# Mutating a nanobody against the tail of an acylphosphatase

The target, an acylphosphatase, ends in a tryptophan. Its broad indole ring follows a tyrosine, giving a nanobody two adjacent side chains that can both pack and form hydrogen bonds. All structures and changes in binding described here come from calculation, not experiment.

Target sequence: MAQKTIRAVVSGRVQGVCFRAYTREAALRYGVKGWVRNLPDGSVEALVSGDADRVERMIAWLHQGPPSSRVSRVTLEEIEPPDEQFTAFEIRYW

Starting nanobody: EVKLVESGGGLVQPGGSLRLSCAASGRTISDYNMGWYRQTPGKQRDLVAGINIDGWIDYGDSVKGRFTISRDNTKNTVYLQMNSLKPEDTAVYYCAAEEPTRRTGGRKIYWGQGTQVTVSS

Computed backbone of the complex, before any changes:
Amino acid sequence: MAQKTIRAVVSGRVQGVCFRAYTREAALRYGVKGWVRNLPDGSVEALVSGDADRVERMIAWLHQGPPSSRVSRVTLEEIEPPDEQFTAFEIRYW
Amino acid sequence: EVKLVESGGGLVQPGGSLRLSCAASGRTISDYNMGWYRQTPGKQRDLVAGINIDGWIDYGDSVKGRFTISRDNTKNTVYLQMNSLKPEDTAVYYCAAEEPTRRTGGRKIYWGQGTQVTVSS
């Protein structure tokens, strides 16, 4: 089936609200892999990879975010899968 | 290649403090994004703290306000000051060094062997 890899940058009140932890939990629920990290500008960046339909559901979740957050913008870029093979969904610093 | 050796772990009571050290050799840490991760058996490695080459610092949500990452380039060493320790902080703590890159994929990450921290009454 079609595979999709999306880089997402989530803006708003999204740091300090456990966004990364909820993102990992959502990724496990929807069955996608990749990672999530905070950016110095206050946004959250995620790389989401998996079956296209599962990735689309994960993207919809990112627009909502966790209960304490306020997502004002999600910027998306479909990218070529990196050489790195994802076996899980990680919280990263870099 | 950079080699990383963690030290400073041990057994401590809840509410106590520990200071972890990560001594680097082979390369200078000023060229690397440095970080601390921790892992409990059967779980993924979790972010604890990171400091990039520009000095930007970030923490895992559960340790923010209690832990402090720092580095001393003259000693080629990264530290993790852990205060107000809780039983859930029990884990093996790993130091990591990543070469900065702008390309996706191909990142090189160097890991230490880990130091055990146990928080128990």

Numbering runs sequentially along each chain, without an antibody scheme. Each mutant is made from the template, the best design so far.

## CDR2 and CDR3 around the aromatic tail

Ile51Trp + Asp58Lys changes two CDR2 residues. Ile51 only grazes target Tyr93, while Asp58 forms a salt bridge with target Arg20, hydrogen bonds to Asn38 and rests against Asn38 and Tyr93. Predicted binding is far weaker, and no reliable pose emerges. Lysine may be repelled by Arg20, though the bulky tryptophan could also be responsible.

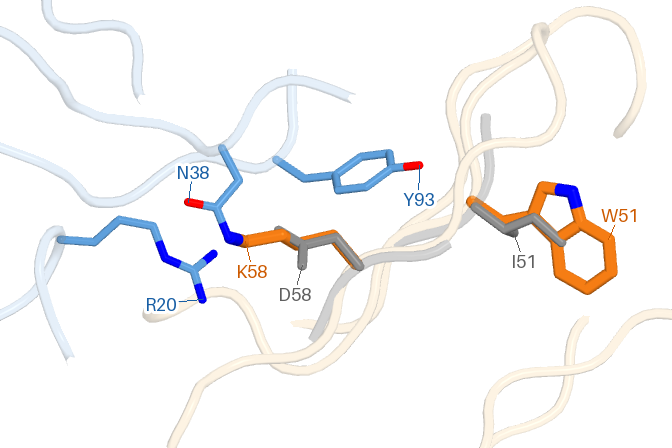
Ile51Trp + Asp58Lys near target Arg20, Asn38 and Tyr93, with old side chains in gray, new ones in orange and target residues in blue. Here and below, any dashes link polar atoms that lie close in one sampled model; the text follows the consensus of the predictions, so the two can differ.

In Gly50Arg + Glu98Lys, the CDR2 glycine lies just within reach of target Tyr93, and the CDR3 glutamate lies against target Trp94. The calculation strongly disfavors the pair and cannot place it with confidence. Crowding at position 50 or extra positive charge near target Arg92 could explain this.

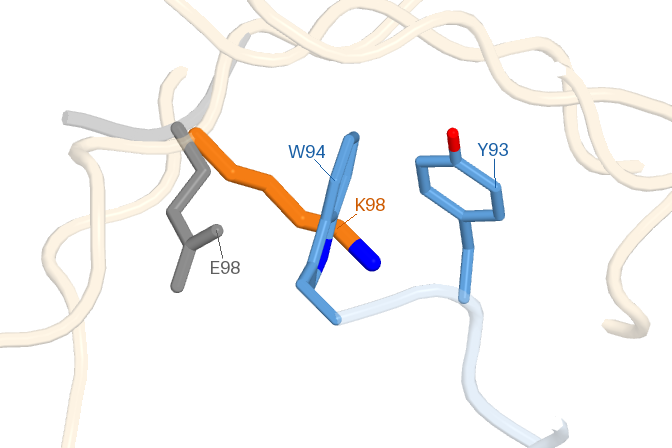
Glu98Lys beside target Tyr93 and Trp94.

Asn52Ile + Gly105Tyr replaces a CDR2 asparagine that contacts target Tyr93, also bonding to it through the backbone, and a CDR3 glycine that skims target Pro82 and Asp83. This mutant is predicted to bind far better and becomes the template. Ile52 packs against both Tyr93 and Trp94, whereas Tyr105 hardly reaches target Glu84.

The tail's partners also shift. Binder Tyr37 loses its contacts with it and binder Trp56 loses a backbone hydrogen bond, while the backbones of CDR1 Asn33 and Met34 now bond to Tyr93. A nonpolar side chain at 52 may help reseat the rings, but this mutant alone cannot separate the two mutations.

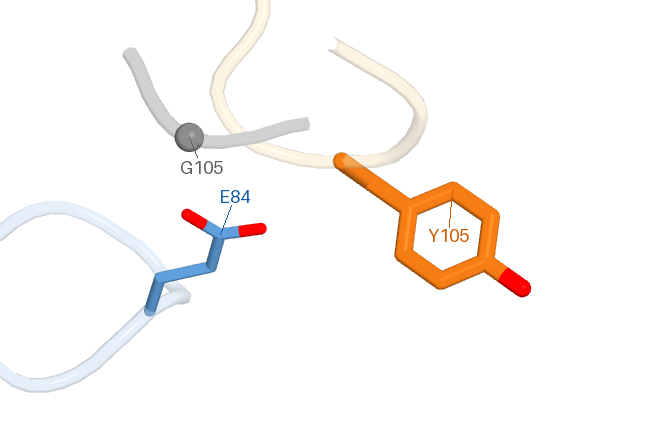
Gly105Tyr near target Glu84.

## CDR1 and binder Glu98

Gly35Leu adds a side chain in CDR1 where the backbone hydrogen bonds to target Tyr93. It is predicted to bind much worse, with no dependable pose. There is probably too little room for leucine so close to the tail.

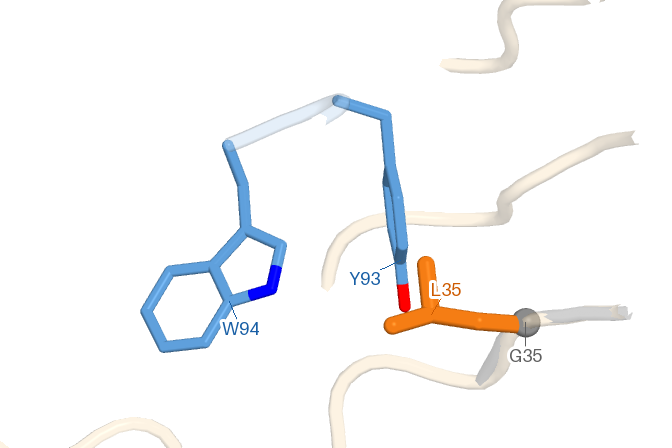
Gly35Leu beside target Tyr93 and Trp94.

Asn33Trp + Glu98Leu alters two binder residues that each lie against target Tyr93 and Trp94. In this template, Asn33 bonds to Tyr93 through its backbone, and Glu98 hydrogen bonds to both. The pair is heavily disfavored by the calculation, and its placement is uncertain. Added bulk and lost polar contacts are both plausible causes.

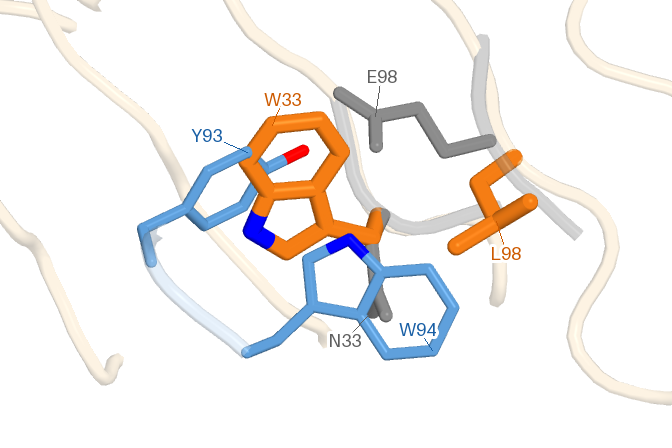
Asn33Trp + Glu98Leu around target Tyr93 and Trp94.

Glu98Leu alone removes the same hydrogen-bonding carboxylate while keeping Asn33. Predicted binding is again far weaker. Leu98 still meets target Trp94 and binder Tyr37 regains contact with it, but both hydrogen bonds vanish, and binder positions 33, 52 and 98 all stop packing against Tyr93. The glutamate seems to position the tail for its neighbors.

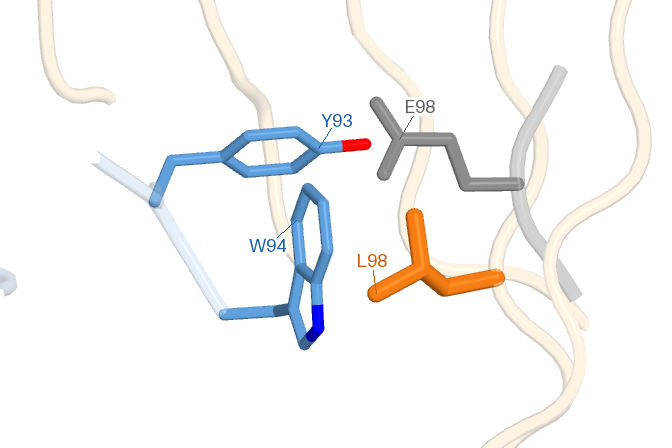
Glu98Leu with target Tyr93 and Trp94.

## The patch around target Leu39

Trp56Leu + Glu98Leu combines that change at the tail with a smaller residue in CDR2, where Trp56 covers target Asn38, Leu39 and Pro40. The mutant is predicted to bind far worse and has no trustworthy pose. Glu98Leu is already costly alone, so this says little about position 56.

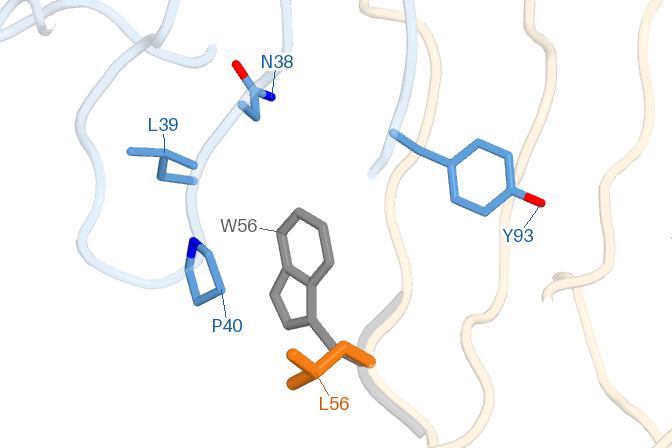
Trp56Leu near target Asn38, Leu39, Pro40 and Tyr93.

Trp56Met changes only the ring covering those three target residues. The calculation strongly disfavors it and finds no convincing complex. Methionine is hydrophobic too, but a thin, flexible chain probably cannot replace the flat face of an indole.

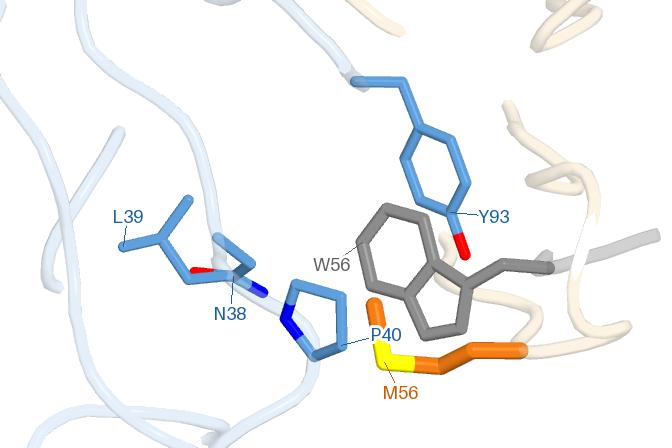
Trp56Met near target Asn38, Leu39, Pro40 and Tyr93.

## Binder Asn33 and the CDR3 loop

Glu98Phe + Tyr105Gly replaces the glutamate bonded to target Tyr93 and Trp94, along with the tyrosine that brushes target Glu84. Predicted binding is much weaker, with the pose unresolved. Phenylalanine could in principle stack with the tail, but cannot supply the carboxylate's hydrogen bonds.

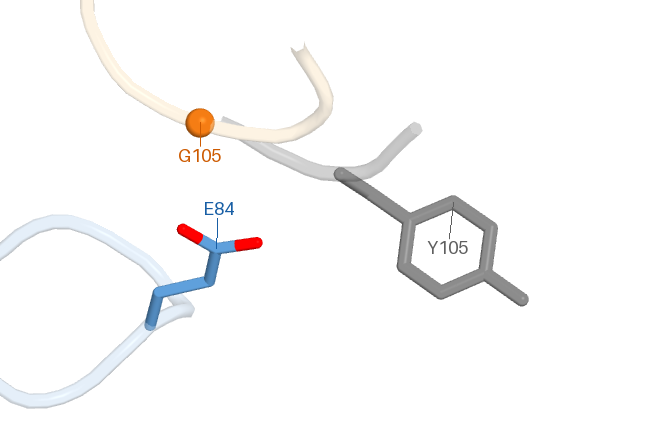
Tyr105Gly, from the pair with Glu98Phe, near target Glu84.

Asn33Ile puts a branched hydrocarbon where the CDR1 asparagine touches both tail rings. It is strongly disfavored by the calculation, which yields no reliable pose. Although Asn33 bonds to target Tyr93 through its backbone, the shape or polarity of its side chain appears to matter as well.

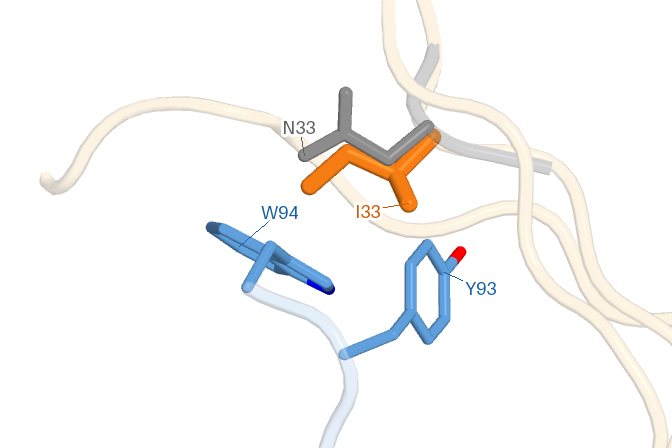
Asn33Ile beside target Tyr93 and Trp94.

Asn33Pro + Tyr105Gly changes the same tail-contacting asparagine and removes the ring near target Glu84. This mutant is predicted to bind far worse and cannot be confidently placed. Proline restricts the backbone and lacks an amide hydrogen, so it may disturb the CDR1 bonds to Tyr93.

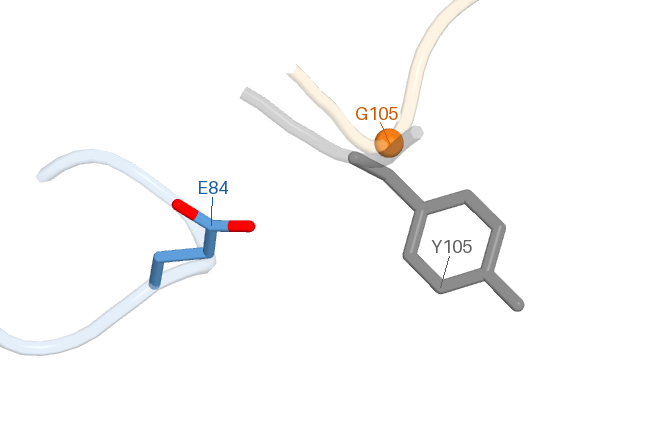
Tyr105Gly, from the pair with Asn33Pro, near target Glu84.

Tyr105Gly by itself restores the starting glycine in place of a tyrosine that has only a glancing contact with target Glu84. Predicted binding is stronger, and this becomes the template. Gly105 lightly touches Asp83 and Glu84, and binder Thr104 gains a backbone-to-backbone hydrogen bond with target Asp83, perhaps because glycine lets the loop bend closer.

The template now differs from the start only by Asn52Ile, so that mutation accounts for the earlier gain. Likewise, the losses in the two pairs containing Tyr105Gly point to Glu98Phe and Asn33Pro.

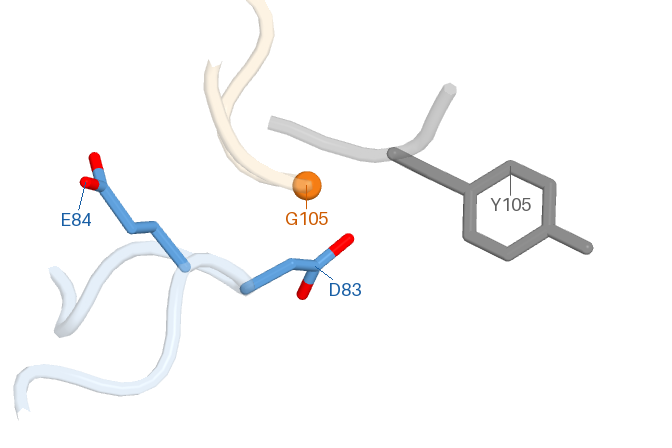
Tyr105Gly near target Asp83 and Glu84.

Glu99Val changes a CDR3 residue that scarcely contacts target Trp94. The calculation disfavors it by a wide margin and gives no dependable pose. The contacts do not explain so large an effect.

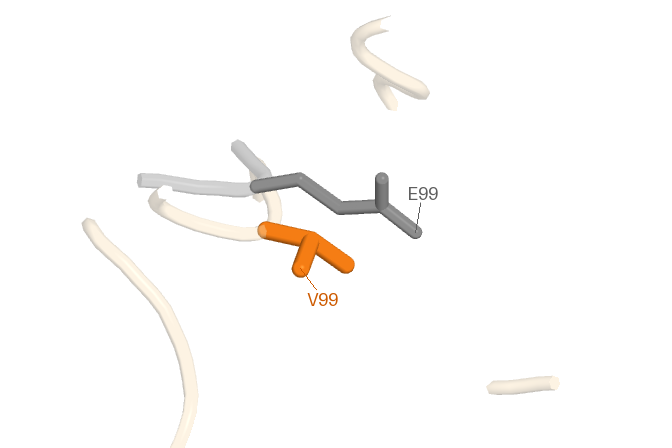
Glu99Val, with no target residue close enough to be drawn.

## The tail and target Arg20

Asn33Leu replaces the asparagine against target Tyr93 and Trp94 with a nonpolar residue of similar shape. Predicted binding is far weaker, and the complex is left uncertain. Together with the isoleucine result, this suggests that the polar amide matters.

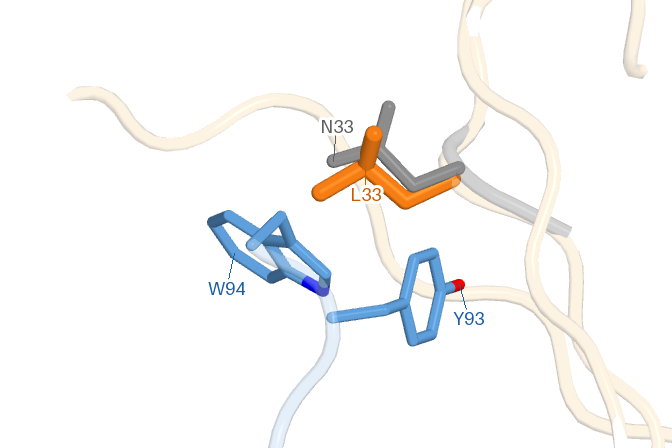
Asn33Leu beside target Tyr93 and Trp94.

Asn33Val + Gly35Tyr changes that asparagine together with the CDR1 glycine, which in this template only grazes target Tyr93. The pair is predicted to bind much worse, without a credible pose. Either mutation could be responsible, since hydrophobic residues at 33 and added bulk at 35 are each disfavored on their own.

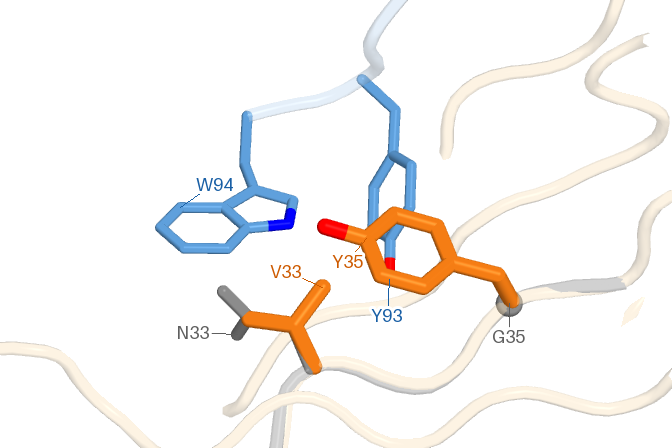
Asn33Val + Gly35Tyr beside target Tyr93 and Trp94.

Asp58Tyr exchanges the CDR2 carboxylate that pairs with target Arg20 and hydrogen bonds to Asn38 for a neutral ring. The calculation strongly disfavors it and settles on no clear pose. Loss of a short acidic partner for Arg20 would fit both this mutant and the one carrying Asp58Lys.

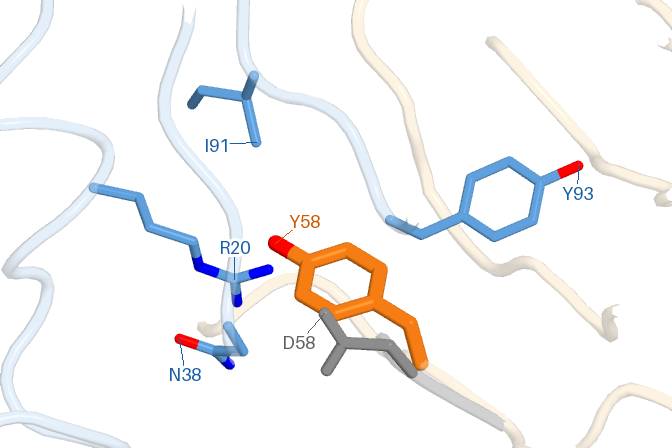
Asp58Tyr among target Arg20, Asn38, Ile91 and Tyr93.

Pro100Lys replaces a CDR3 proline in marginal contact with target Trp94. It is favored by the calculation and becomes the template. Lys100 packs against Trp94, while binder Ile52 loses its contact with that ring. Further along CDR3, Arg103 now rests on target Asp83, and the Thr104 backbone gains another hydrogen bond to it. Lysine's long chain and positive charge may suit the indole, or removing proline may free the loop.

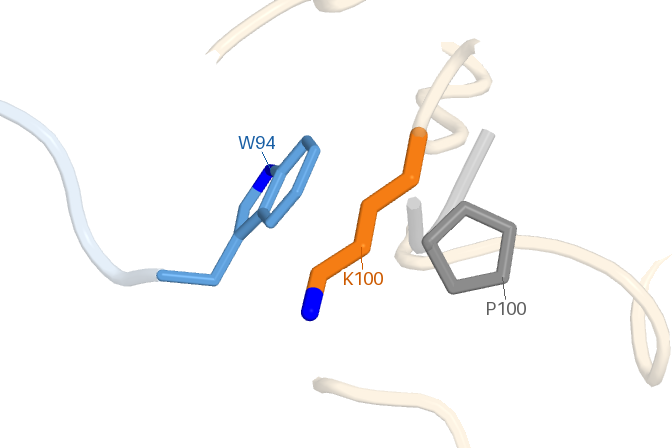
Pro100Lys beside target Trp94.

## The whole interface

The best design carries Asn52Ile + Pro100Lys and is predicted to bind far better than the starting nanobody.

Final sequence: EVKLVESGGGLVQPGGSLRLSCAASGRTISDYNMGWYRQTPGKQRDLVAGIIIDGWIDYGDSVKGRFTISRDNTKNTVYLQMNSLKPEDTAVYYCAAEEKTRRTGGRKIYWGQGTQVTVSS

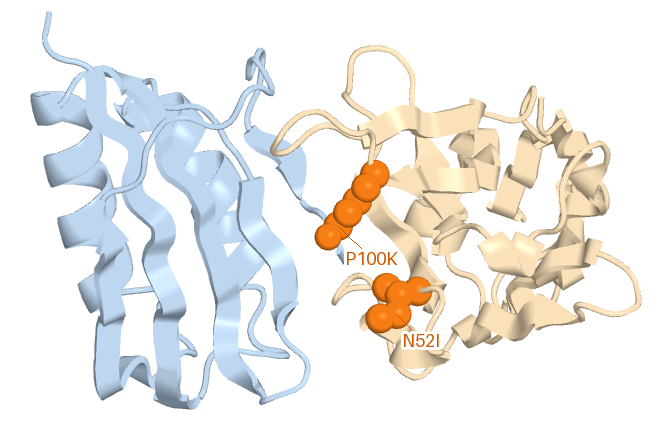
The final complex, with the target in pale blue, the binder in pale orange and the Asn52Ile and Pro100Lys side chains as orange spheres.

The predictions favor a binder that surrounds target Tyr93 and Trp94 with both polar and nonpolar groups. Glu98 hydrogen bonds to the two residues, and the backbone of positions 33 to 35 bonds to Tyr93, with asparagine preferred at 33 and glycine at 35. Hydrophobic Ile52 packs against the tyrosine, and the long side chain of Lys100 against the tryptophan.

Beyond the tail, they favor a broad aromatic at 56 over target Asn38 to Pro40, and an acid at 58 facing Arg20. Framework Asp46 and Asp61, neither tested by mutation, add modelled salt bridges to target Arg24 and Arg20, respectively. Glycine is preferred to tyrosine at 105, where the CDR3 backbone runs beside target Asp83 and Glu84.

The calculations argue against hydrophobic replacements at 33 and 98, valine at 99, bulk at 35, a slimmer residue at 56 and loss of the acid at 58. Although the tail is aromatic, the predictions favor keeping the polar residues that appear to hold it in place.